# Sequence variation in a minibinder against VC_A0354

The target is the UPF0157 protein VC_A0354 of Vibrio cholerae serotype O1: MSRGGFGGLCLGLVVMRCQPLRRALCLLGDNMQFYKADEYQASCENLYRKYELEIAALLPDASIEHIGTSSIPNAVSKGDLDILVGVNGKELENAVKLLSTLGFNEKSDTLRTPELCMLENSSGEDVAFQVVANGSEFEFFVGFRDKLRKNPELVQRYNELKISCTGWSHEEYRRKKSAFIERVLGQA

The starting design is a 90-residue minibinder: MSEEELQIYKEFTKEVIREMMELSEDEGEGGEIFLRAAARIIKEIDKAKNRAEVAKLASKVAILLYELVDNKEIYRVFIRIMAFYGADGF

The predicted pose of the binder on its target:
């Protein structure tokens, strides 16, 4: 019986063991599952280096950055990879077209502006490109990453938030996540 | 997506847009135009049939806020929408 056995159960109900518990815990949504950094980050780094080269070949002037939790030491994650592709704003639509040749298509159910376009992988890899206009407000992805890279206590708080949401719906997790991100970015 | 999930998504998006409207009340003529346009978009969100339609309406609000309101700090409120939509680089 590990220490995490009781601390890792996010119980809103009187529930049974993990497998039968799936039905009790999932009455309100999907189970959230998080991996420790050493379980996923090496794979994400390898995949980032691959796409960095492919993006640079198509867009030699683009700013390419590893962002999201996979870019932050010791962060727990669902294991997804996010890559920022910064381009001149006038070139954003052309960049999106070129990146589609890598099998990445616009995600239709998120924010899309002339300065922001999220592309997701059509092949089933959990990889997204955040295509942003250089100098836009959407560079705050890098700001968030850099703040957490400099502050292990913030990383620990973010990890605790994620782990506390294990077994909760995606929507409830995203509410808590959004509040945390805004607080981090609102602080100097 | 279930109808219940869509309703949660709509209510969260409208909540964030209303906060932007409150923060824009003292932002001059651009703020006044933004308030009227955002209020109409909130009503359109009620009619949305799926997440993509809600996201398009939220995107219109983001574009209008950027174009009409000089105080770009209000724009940071869109971080909550991006994170809630689960389509973010955080």
């Amino acid at each position: 019986m590990s220490r995490g056995g009781f601390g890792g159960l996010c119980l809103g109900l009187v529930v049974m063991r993990c497998q039968p518990l799936r039905r009790a815990l999932c009455l309100l949504g999907d189970n959230m599952q998080f991996y420790k950094a050493d379980e996923y980050q090496a794979s994400c780094e390898n995949l980032y280096r691959k796409y960095e080269l492919e993006i640079a070949a198509l867009l030699p002037d683009a700013s390419i950055e590893h962002i999201g939790t996979s870019s932050i030491p010791n962060a727990v994650s669902k294991g997804d990879l996010d890559i920022l592709v910064g381009v001149n704003g006038k070139e954003l639509e052309n960049a999106v077209k070129l990146l589609s040749t890598l099998g990445f298509n616009e995600k239709s159910d998120t924010l899309r502006t002339p300065e922001l376009c999220m592309l997701e992988n059509s092949s089933g890899e959990d990889v997204a490109f955040q295509v942003v206009a250089n100098g836009s407000e959407f560079e705050f992805f890098v700001g968030f990453r850099d703040k957490l890279r400099k502050n292990p206590e913030l990383v620990q708080r973010y990890n605790e938030l994620k782990i506390s949401c294990t077994g909760w719906s995606h929507e409830e997790y995203r509410r808590k996540k959004s509040a945390f991100i805004e607080r981090v970015l609102g602080q100097a | 997506m279930s109808e219940e999930e869509l309703q949660i998504y709509k209510e969260f998006t409208k909540e964030v847009i209303r906060e932007m409207m409150e923060l824009s009340e003292d932002e001059g003529e651009g703020g006044e135009i933004f308030l009227r346009a955002a209020a109409r978009i909130i009503k359109e969100i009620d009619k949305a049939k799926n997440r993509a339609e809600v996201a398009k309406l939220a995107s219109k609000v983001a574009i209008l806020l950027y174009e009409l309101v000089d105080n770009k700090e209000i724009y940071r409120v869109f971080i909550r929408i991006m994170a809630f939509y689960g389509a973010d680089g955080f």

The site is a hydrophobic surface formed by target Leu111, Phe138, Phe140, Phe141, Phe144, Ile181 and Leu185. Beside it lie the target loop from Lys107 to Glu115 and a charged helix bearing Glu171, Arg174 and Arg175. The binder sets helix 4 and its C-terminal tail against the hydrophobic surface, helix 3 against the loop, and helix 1 near the charged helix.

All structures and binding effects described here are computational predictions, not measurements. Each step mutates the parent sequence, meaning the best design so far.

## 1. Position 66

In binder helix 3, the mutation is tyrosine 66 to lysine. The tyrosine only grazes target Glu115. Against the target, the variant is predicted to perform slightly better than the parent sequence, and it is carried forward. Lys66 forms a salt bridge with Glu115, which plausibly adds a little in this setting without being essential.

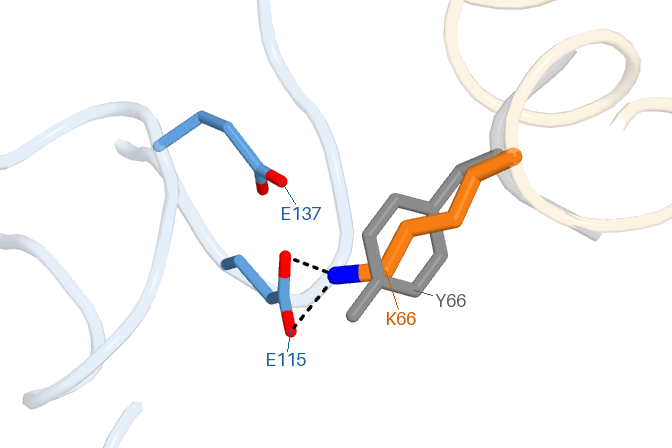
Tyrosine 66 (gray) to lysine (orange), beside target Glu115 and Glu137 (blue). Each close-up shows one of several predicted models, with close polar atoms joined by dashes; only those that persist from model to model count as bonds in the text.

## 2. Positions 55, 59 and 88

This step changes alanine 55 to asparagine, serine 59 to valine and aspartate 88 to tyrosine. In helix 3, Ala55 rests on target Asp109 and Thr110, and Ser59 hydrogen-bonds to the Arg112 backbone. In the tail, Asp88 pairs with target Lys78.

Interaction is predicted to be essentially unaffected, so the parent sequence stays. In a shifted pose, Asn55 has no steady partner, Val59 meets target Leu111, and Tyr88 lies against Thr110, Met118 and Arg174. New packing may offset the lost polar bonds.

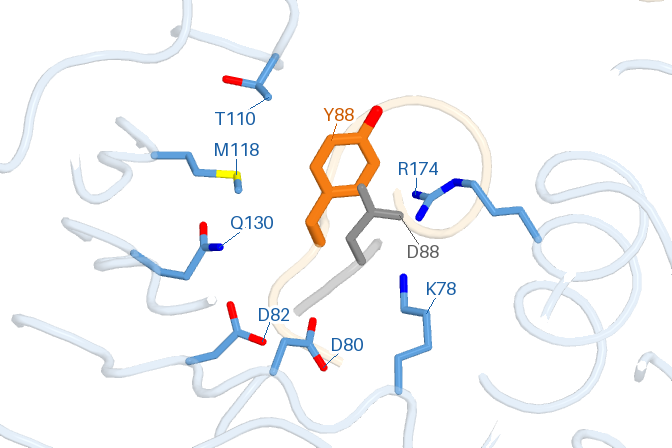
Aspartate 88 to tyrosine, with target Lys78, Thr110, Met118 and Arg174.

## 3. Positions 52, 82 and 88

The mutations are alanine 52 to glutamate, methionine 82 to isoleucine and aspartate 88 to glutamate. Ala52 in helix 3 touches target Asp109, Met82 in helix 4 covers the hydrophobic surface, and Asp88 sits near both target Lys78 and the like-charged Asp80.

These changes are predicted to leave a slightly better binder, and all three are kept. Glu52 meets target Ser108, Ile82 retains the methionine's partners except Leu116, and Glu88 reaches Met118. Relief of repulsion from target Asp80 may help, although no mutation is isolated.

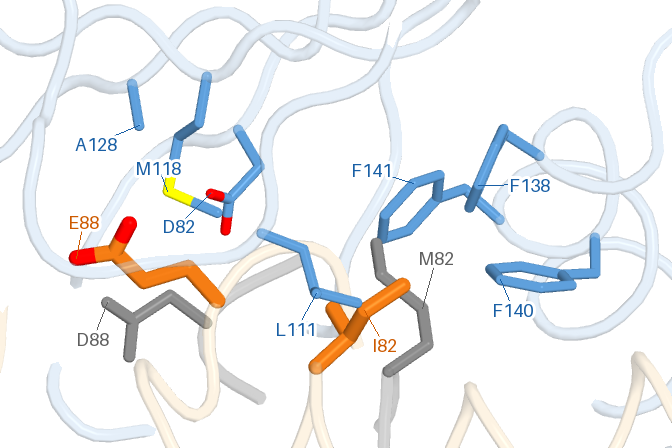
Methionine 82 to isoleucine and aspartate 88 to glutamate, with target Leu111, Met118 and Phe140.

## 4. Positions 79, 84 and 90

This step changes isoleucine 79 to leucine, phenylalanine 84 to tyrosine and phenylalanine 90 to methionine. In helix 4, Ile79 contacts target Phe140 and Leu185, and Phe84 contacts Arg174 and Arg175. The terminal Phe90 occupies a pocket of target Phe140, Phe141, Phe144 and Ile181.

The modelled grip is worse, and the variant is dropped. Leu79 trades target Leu185 for Phe138, while Tyr84 and Met90 keep their predecessors' partners. Binder Gly89 loses its backbone bond to target Gly68, so the tail may fit less well.

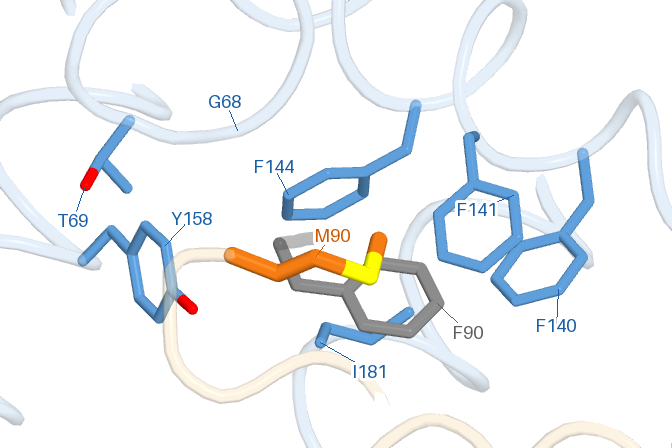
Phenylalanine 90 to methionine, with target Phe140, Phe141, Phe144 and Ile181.

## 5. Positions 75, 83 and 90

The mutations are tyrosine 75 to lysine, alanine 83 to glutamate and phenylalanine 90 to isoleucine. In helix 4, Tyr75 leans on target Glu137 and Ala83 on Ser178 and Ile181, while Phe90 fills the pocket.

Predicted binding is probably indistinguishable from that of the parent sequence, which stays. The pose shifts and Lys75 loses contact, but Glu83 reaches target Leu116 and Phe141. Ile90 keeps part of the pocket and adds backbone bonds to target Thr69 and Tyr158, perhaps compensating.

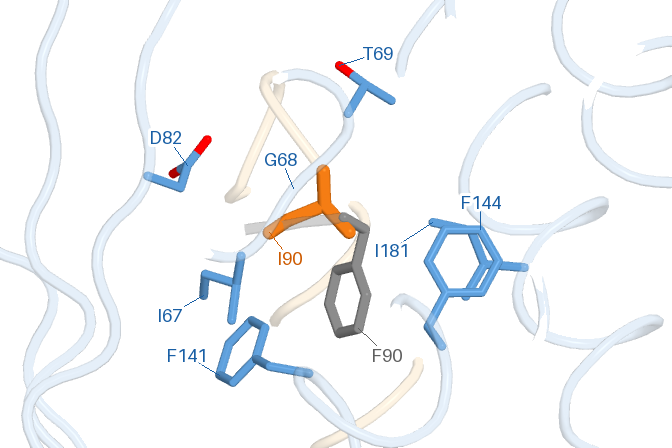
Phenylalanine 90 to isoleucine, with target Ile67, Thr69, Phe141 and Phe144.

## 6. Positions 83, 85 and 90

This step changes alanine 83 to threonine, tyrosine 85 to glutamate and phenylalanine 90 to tyrosine. Ala83 touches target Ser178 and Ile181, Tyr85 in helix 4 brushes the target loop and Arg174, and Phe90 sits in the pocket.

The variant is expected to engage about as tightly as the parent sequence and is not kept. In a shifted pose, Thr83 hydrogen-bonds to target Ser178 and Glu85 to the Leu111 backbone, while Tyr90 stays in the pocket. Losses elsewhere, including binder Phe84's contact with target Arg175, may cancel these gains.

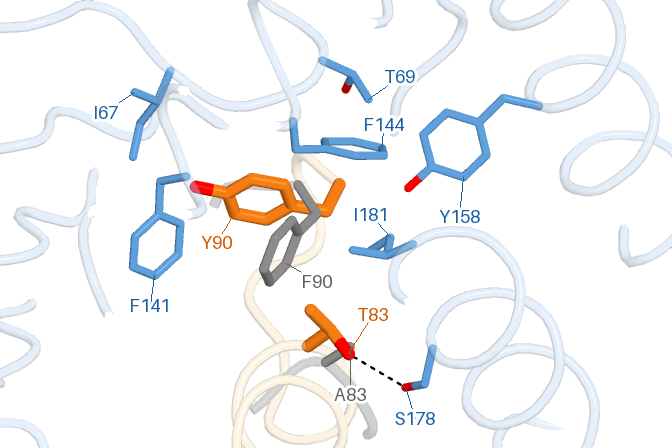
Phenylalanine 90 to tyrosine and alanine 83 to threonine, with target Phe141, Phe144 and Ser178.

## 7. Positions 12, 75 and 79

The mutations are phenylalanine 12 to aspartate, tyrosine 75 to methionine and isoleucine 79 to serine. Phe12 in helix 1 lies against target Arg175, Tyr75 against Glu137, and Ile79 against Phe140 and Leu185.

The variant is predicted to perform worse than the parent sequence and is discarded. Asp12 forms a salt bridge with target Arg175, and Met75 and Ser79 keep the same neighbours. A small, polar serine probably covers hydrophobic surface poorly, though losing either aromatic ring could also matter.

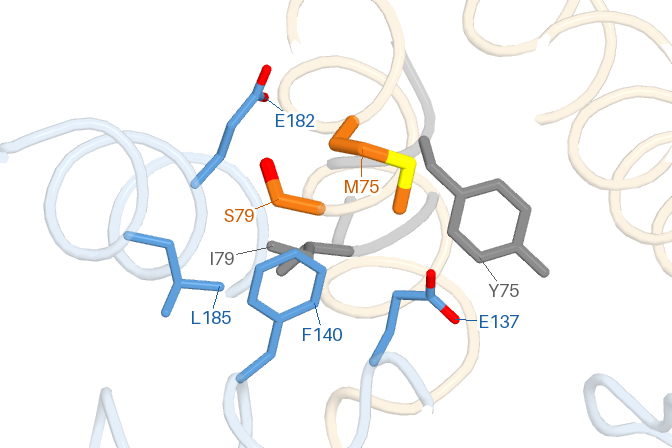
Isoleucine 79 to serine and tyrosine 75 to methionine, with target Glu137, Phe140 and Leu185 and the old binder superposed on the new pose.

## 8. Positions 63, 82 and 90

This step changes isoleucine 63 to leucine, isoleucine 82 to valine and phenylalanine 90 to tyrosine. Ile63 in helix 3 touches target Thr113 and Pro114, Ile82 the hydrophobic surface, and Phe90 the pocket.

Interaction is predicted to be disfavoured, and the parent sequence stands. Leu63 and Val82 retain the old partners, while Tyr90 adds hydrogen bonds to the backbones of target Gly68 and Phe141. These contacts do not explain the decline.

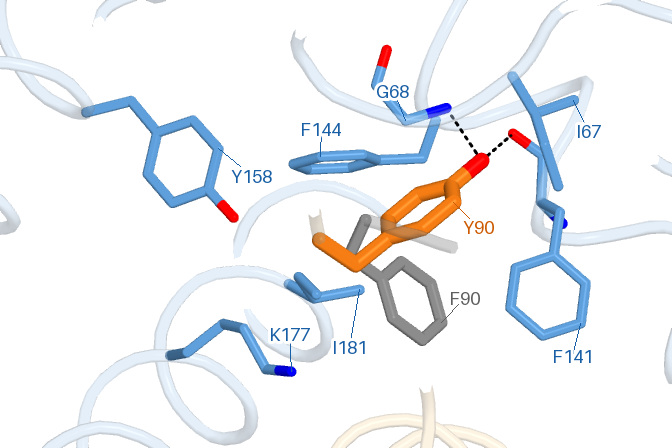
Phenylalanine 90 to tyrosine, with target Gly68, Phe141, Phe144 and Tyr158.

## 9. Position 69

The mutation is valine 69 to isoleucine, at a binder loop position with no steady target contact. It is predicted to leave binding about unchanged and is not kept. Ile69 also finds no partner, which probably explains the indifference.

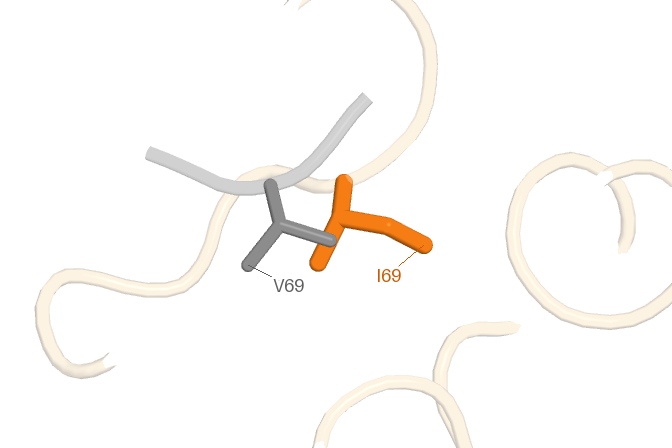
Valine 69 to isoleucine, with no target residue near enough to draw.

## 10. Positions 9, 52 and 90

The mutations are tyrosine 9 to phenylalanine, glutamate 52 to alanine and phenylalanine 90 to tyrosine. Tyr9 in helix 1 hydrogen-bonds to target Arg174, Glu52 touches Ser108, and Phe90 occupies the pocket.

With these changes the binder is predicted to grip far better, and it becomes the parent sequence. Phe9 only skims target Asp109 and Glu171, Ala52 stays on Ser108, and Tyr90 combines pocket packing with a hydrogen bond to the target Gly68 backbone. The pose shifts, and binder Phe84 now lies on the hydrophobic surface. Since Tyr90 also appears in steps 6 and 8 without a gain, the benefit probably depends on the combination and the reseating of helix 4.

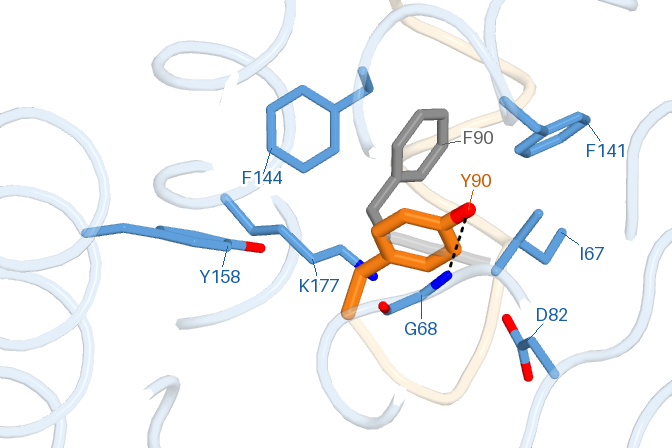
Phenylalanine 90 to tyrosine, with target Gly68, Phe141, Phe144 and Lys177.

## 11. Positions 66, 83 and 85

This step changes lysine 66 to tyrosine, alanine 83 to threonine and tyrosine 85 to aspartate. Lys66 pairs with target Glu115, Ala83 touches Phe140, and Tyr85 hydrogen-bonds to Glu171 while lying along Arg174 and Arg175.

Computed binding is probably indistinguishable from that of the parent sequence, which is retained. Tyr66 loses contact, but Thr83 adds target Leu116 and Phe141, and Asp85 forms a salt bridge with Arg174. The exchanges appear to balance.

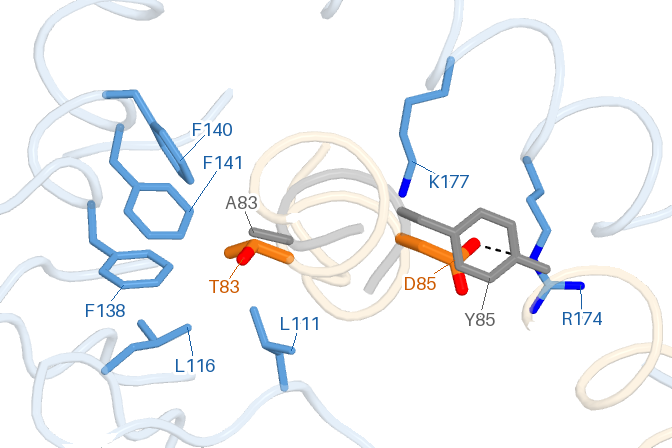
Alanine 83 to threonine and tyrosine 85 to aspartate, with target Leu116, Phe140, Phe141 and Arg174.

## 12. Positions 66, 77 and 87

The mutations are lysine 66 to glutamate, valine 77 to arginine and alanine 87 to tyrosine. Lys66 pairs with target Glu115, Val77 in helix 4 grazes Glu182, and the backbone of Ala87 in the tail bonds to Lys177.

The variant is expected to engage about as tightly as the parent sequence and is set aside. Arg77 pairs with target Glu182, and Tyr87 reaches target Ile67, Met118 and Phe141, among others. These gains may offset placing Glu66 near the like-charged Glu115.

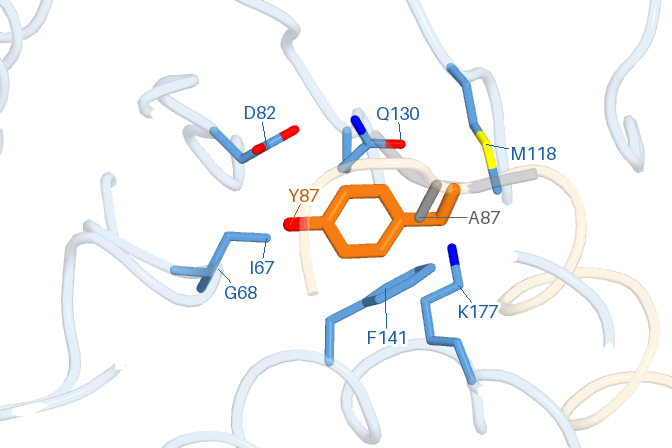
Alanine 87 to tyrosine, with target Ile67, Met118, Gln130 and Phe141.

## 13. Position 90

The mutation is tyrosine 90 to threonine. The tyrosine hydrogen-bonds to target Gly68 and nestles among Phe141, Phe144, Lys177 and Ile181.

The variant is predicted to perform far worse than the parent sequence and is rejected. The pose shifts, leaving Thr90 with only a backbone bond to target Asp80. This isolated change suggests that the large ring anchors the tail in a pocket threonine cannot fill.

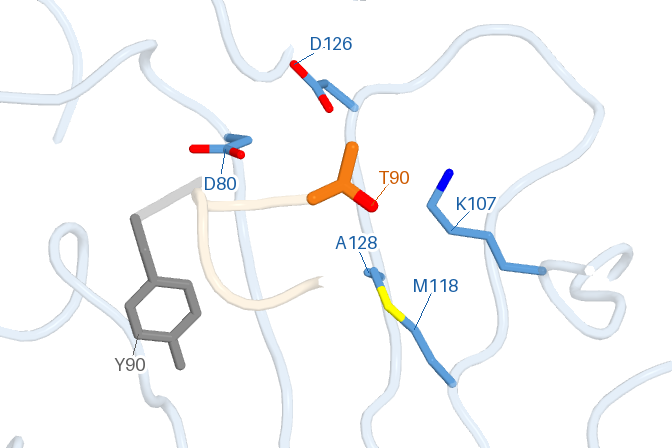
Tyrosine 90 to threonine, with target Asp80, Lys107 and Met118 and the old binder superposed on the new pose.

## 14. Positions 1, 9 and 52

This step changes methionine 1 to isoleucine, phenylalanine 9 to arginine and alanine 52 to histidine. Met1 has no steady partner, Phe9 skims target Asp109 and Glu171, and Ala52 touches Ser108.

Interaction is predicted to be strongly disfavoured, so the parent sequence stays. Ile1 touches target Glu171, His52 hydrogen-bonds to Ser108, and Arg9 pairs with Glu171 but approaches the like-charged Arg174. The pose shifts and binder Arg51 loses its own bridge to Glu171, so competition between charges may contribute.

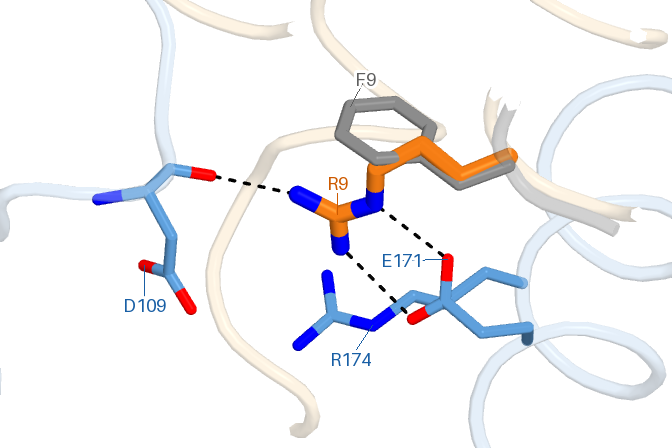
Phenylalanine 9 to arginine, with target Asp109, Glu171 and Arg174.

## 15. Positions 8, 59 and 76

The mutations are isoleucine 8 to histidine, serine 59 to tyrosine and arginine 76 to lysine. Ile8 in helix 1 rests on target Glu171 and Arg175, Ser59 bonds to the Arg112 backbone, and Arg76 in helix 4 pairs with Glu137.

These changes are predicted to leave a far poorer binder, and none is kept. The pose is different, with His8 at target Cys18 and Arg23, Tyr59 against Leu111, Thr113 and Phe138, and Lys76 at Glu182. The bulky tyrosine may not fit the former arrangement, but its effect is not isolated.

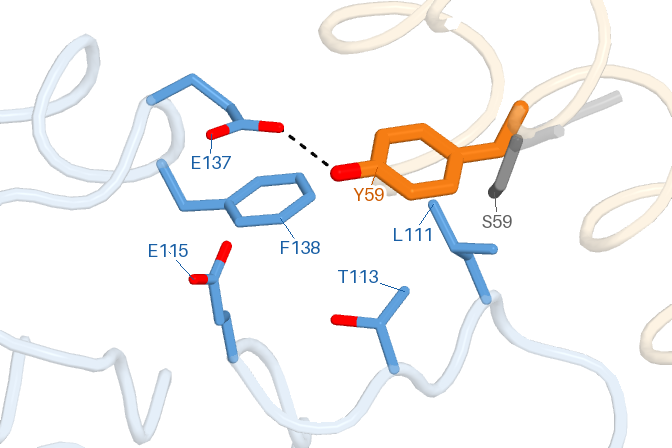
Serine 59 to tyrosine, with target Leu111, Thr113 and Phe138 and the old binder superposed on the new pose.

## 16. Positions 52, 84 and 85

This step changes alanine 52 to leucine, phenylalanine 84 to leucine and tyrosine 85 to aspartate. Ala52 touches target Ser108, Phe84 the hydrophobic surface, and Tyr85 the charged helix.

The modelled grip is about the same, and the parent sequence remains. Leu52 stays on target Ser108, Leu84 keeps Phe140, Phe141 and Ile181, and Asp85 pairs with Arg175. Leucine at position 84 seems to preserve enough hydrophobic packing.

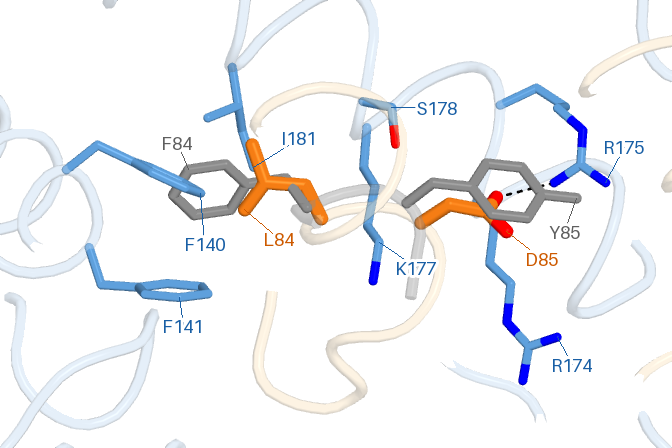
Phenylalanine 84 to leucine and tyrosine 85 to aspartate, with target Phe140, Phe141, Arg175 and Ile181.

## 17. Positions 8, 66 and 85

The mutations are isoleucine 8 to histidine, lysine 66 to histidine and tyrosine 85 to tryptophan. Ile8 and Tyr85 contact the target's charged helix, and Lys66 pairs with target Glu115.

Predicted binding is probably indistinguishable from that of the parent sequence, which stands. His8 touches target Arg22 and Glu171, His66 loses contact, and Trp85 stays along Arg174 and Arg175. Histidine 8 alone is therefore unlikely to explain step 15.

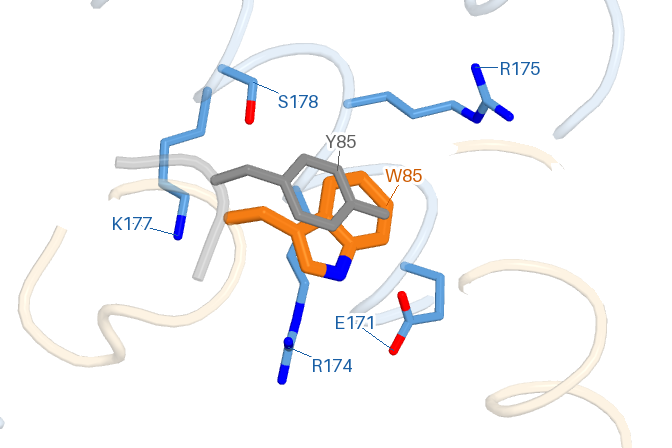
Tyrosine 85 to tryptophan, with target Glu171, Arg174 and Arg175.

## 18. Positions 4, 51 and 80

This step changes glutamate 4 to glutamine, arginine 51 to glutamate and arginine 80 to methionine. Glu4 in helix 1 has no steady partner, and Arg51 in helix 3 bridges to target Asp109 and Glu171. Arg80 in helix 4 pairs with target Glu182 while lying on Phe140 and Leu185.

The variant is expected to engage about as tightly as the parent sequence and is not adopted. Gln4 and Glu51 make only glancing contacts, while Met80 preserves the hydrophobic packing. The lost salt bridges appear dispensable here.

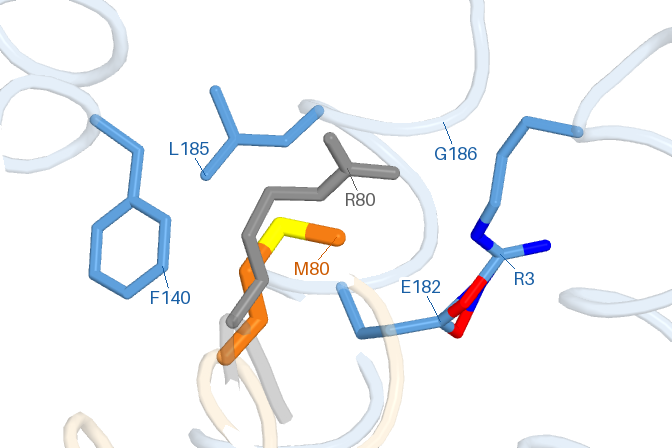
Arginine 80 to methionine, with target Phe140, Glu182 and Leu185.

## The resulting design and what the target favours

The best design overall comes from step 10: MSEEELQIFKEFTKEVIREMMELSEDEGEGGEIFLRAAARIIKEIDKAKNRAEVAKLASKVAILLKELVDNKEIYRVFIRIIAFYGAEGY

It differs from the start by Phe9, Lys66, Ile82, Glu88 and Tyr90. It is predicted to bind far better, through a confidently modelled interface.

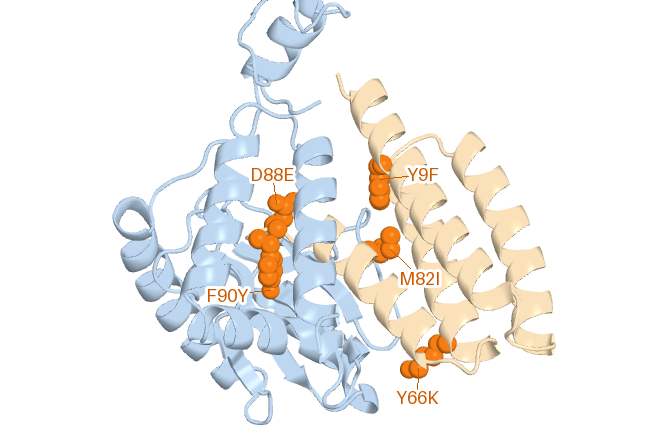
The whole final complex, with the target pale blue, the binder pale orange and side chains that differ from the start as orange spheres.

The predictions favour a large side chain at binder position 90, in the pocket of target Phe141, Phe144 and Ile181. Tyrosine also bonds to target Gly68, although its advantage over phenylalanine is never isolated. Binder positions 79, 82 and 84 cover the adjoining hydrophobic surface, with isoleucine at 79 and 82 and phenylalanine, or apparently leucine, at 84.

Around this core, the favoured design sets small residues, Ala52, Ala55 and Ser59, against the target loop, and Ile8, Phe12 and Tyr85 along the charged helix. Several of these tolerate substitution, with position 85 accepting aromatic or acidic residues. Lys66 offers a slight predicted benefit, but salt bridges from binder positions 51, 66 and 80 can be lost in combinations that fare about the same.

The predictions argue most directly against a small residue such as threonine at position 90. Binder Ser79, Arg9 and Tyr59 also look best avoided, with less certainty because each appears only alongside other mutations. Added hydrogen bonds and salt bridges do not reliably improve predicted binding, which seems to depend more on keeping helix 4 and the terminal ring seated on the hydrophobic surface.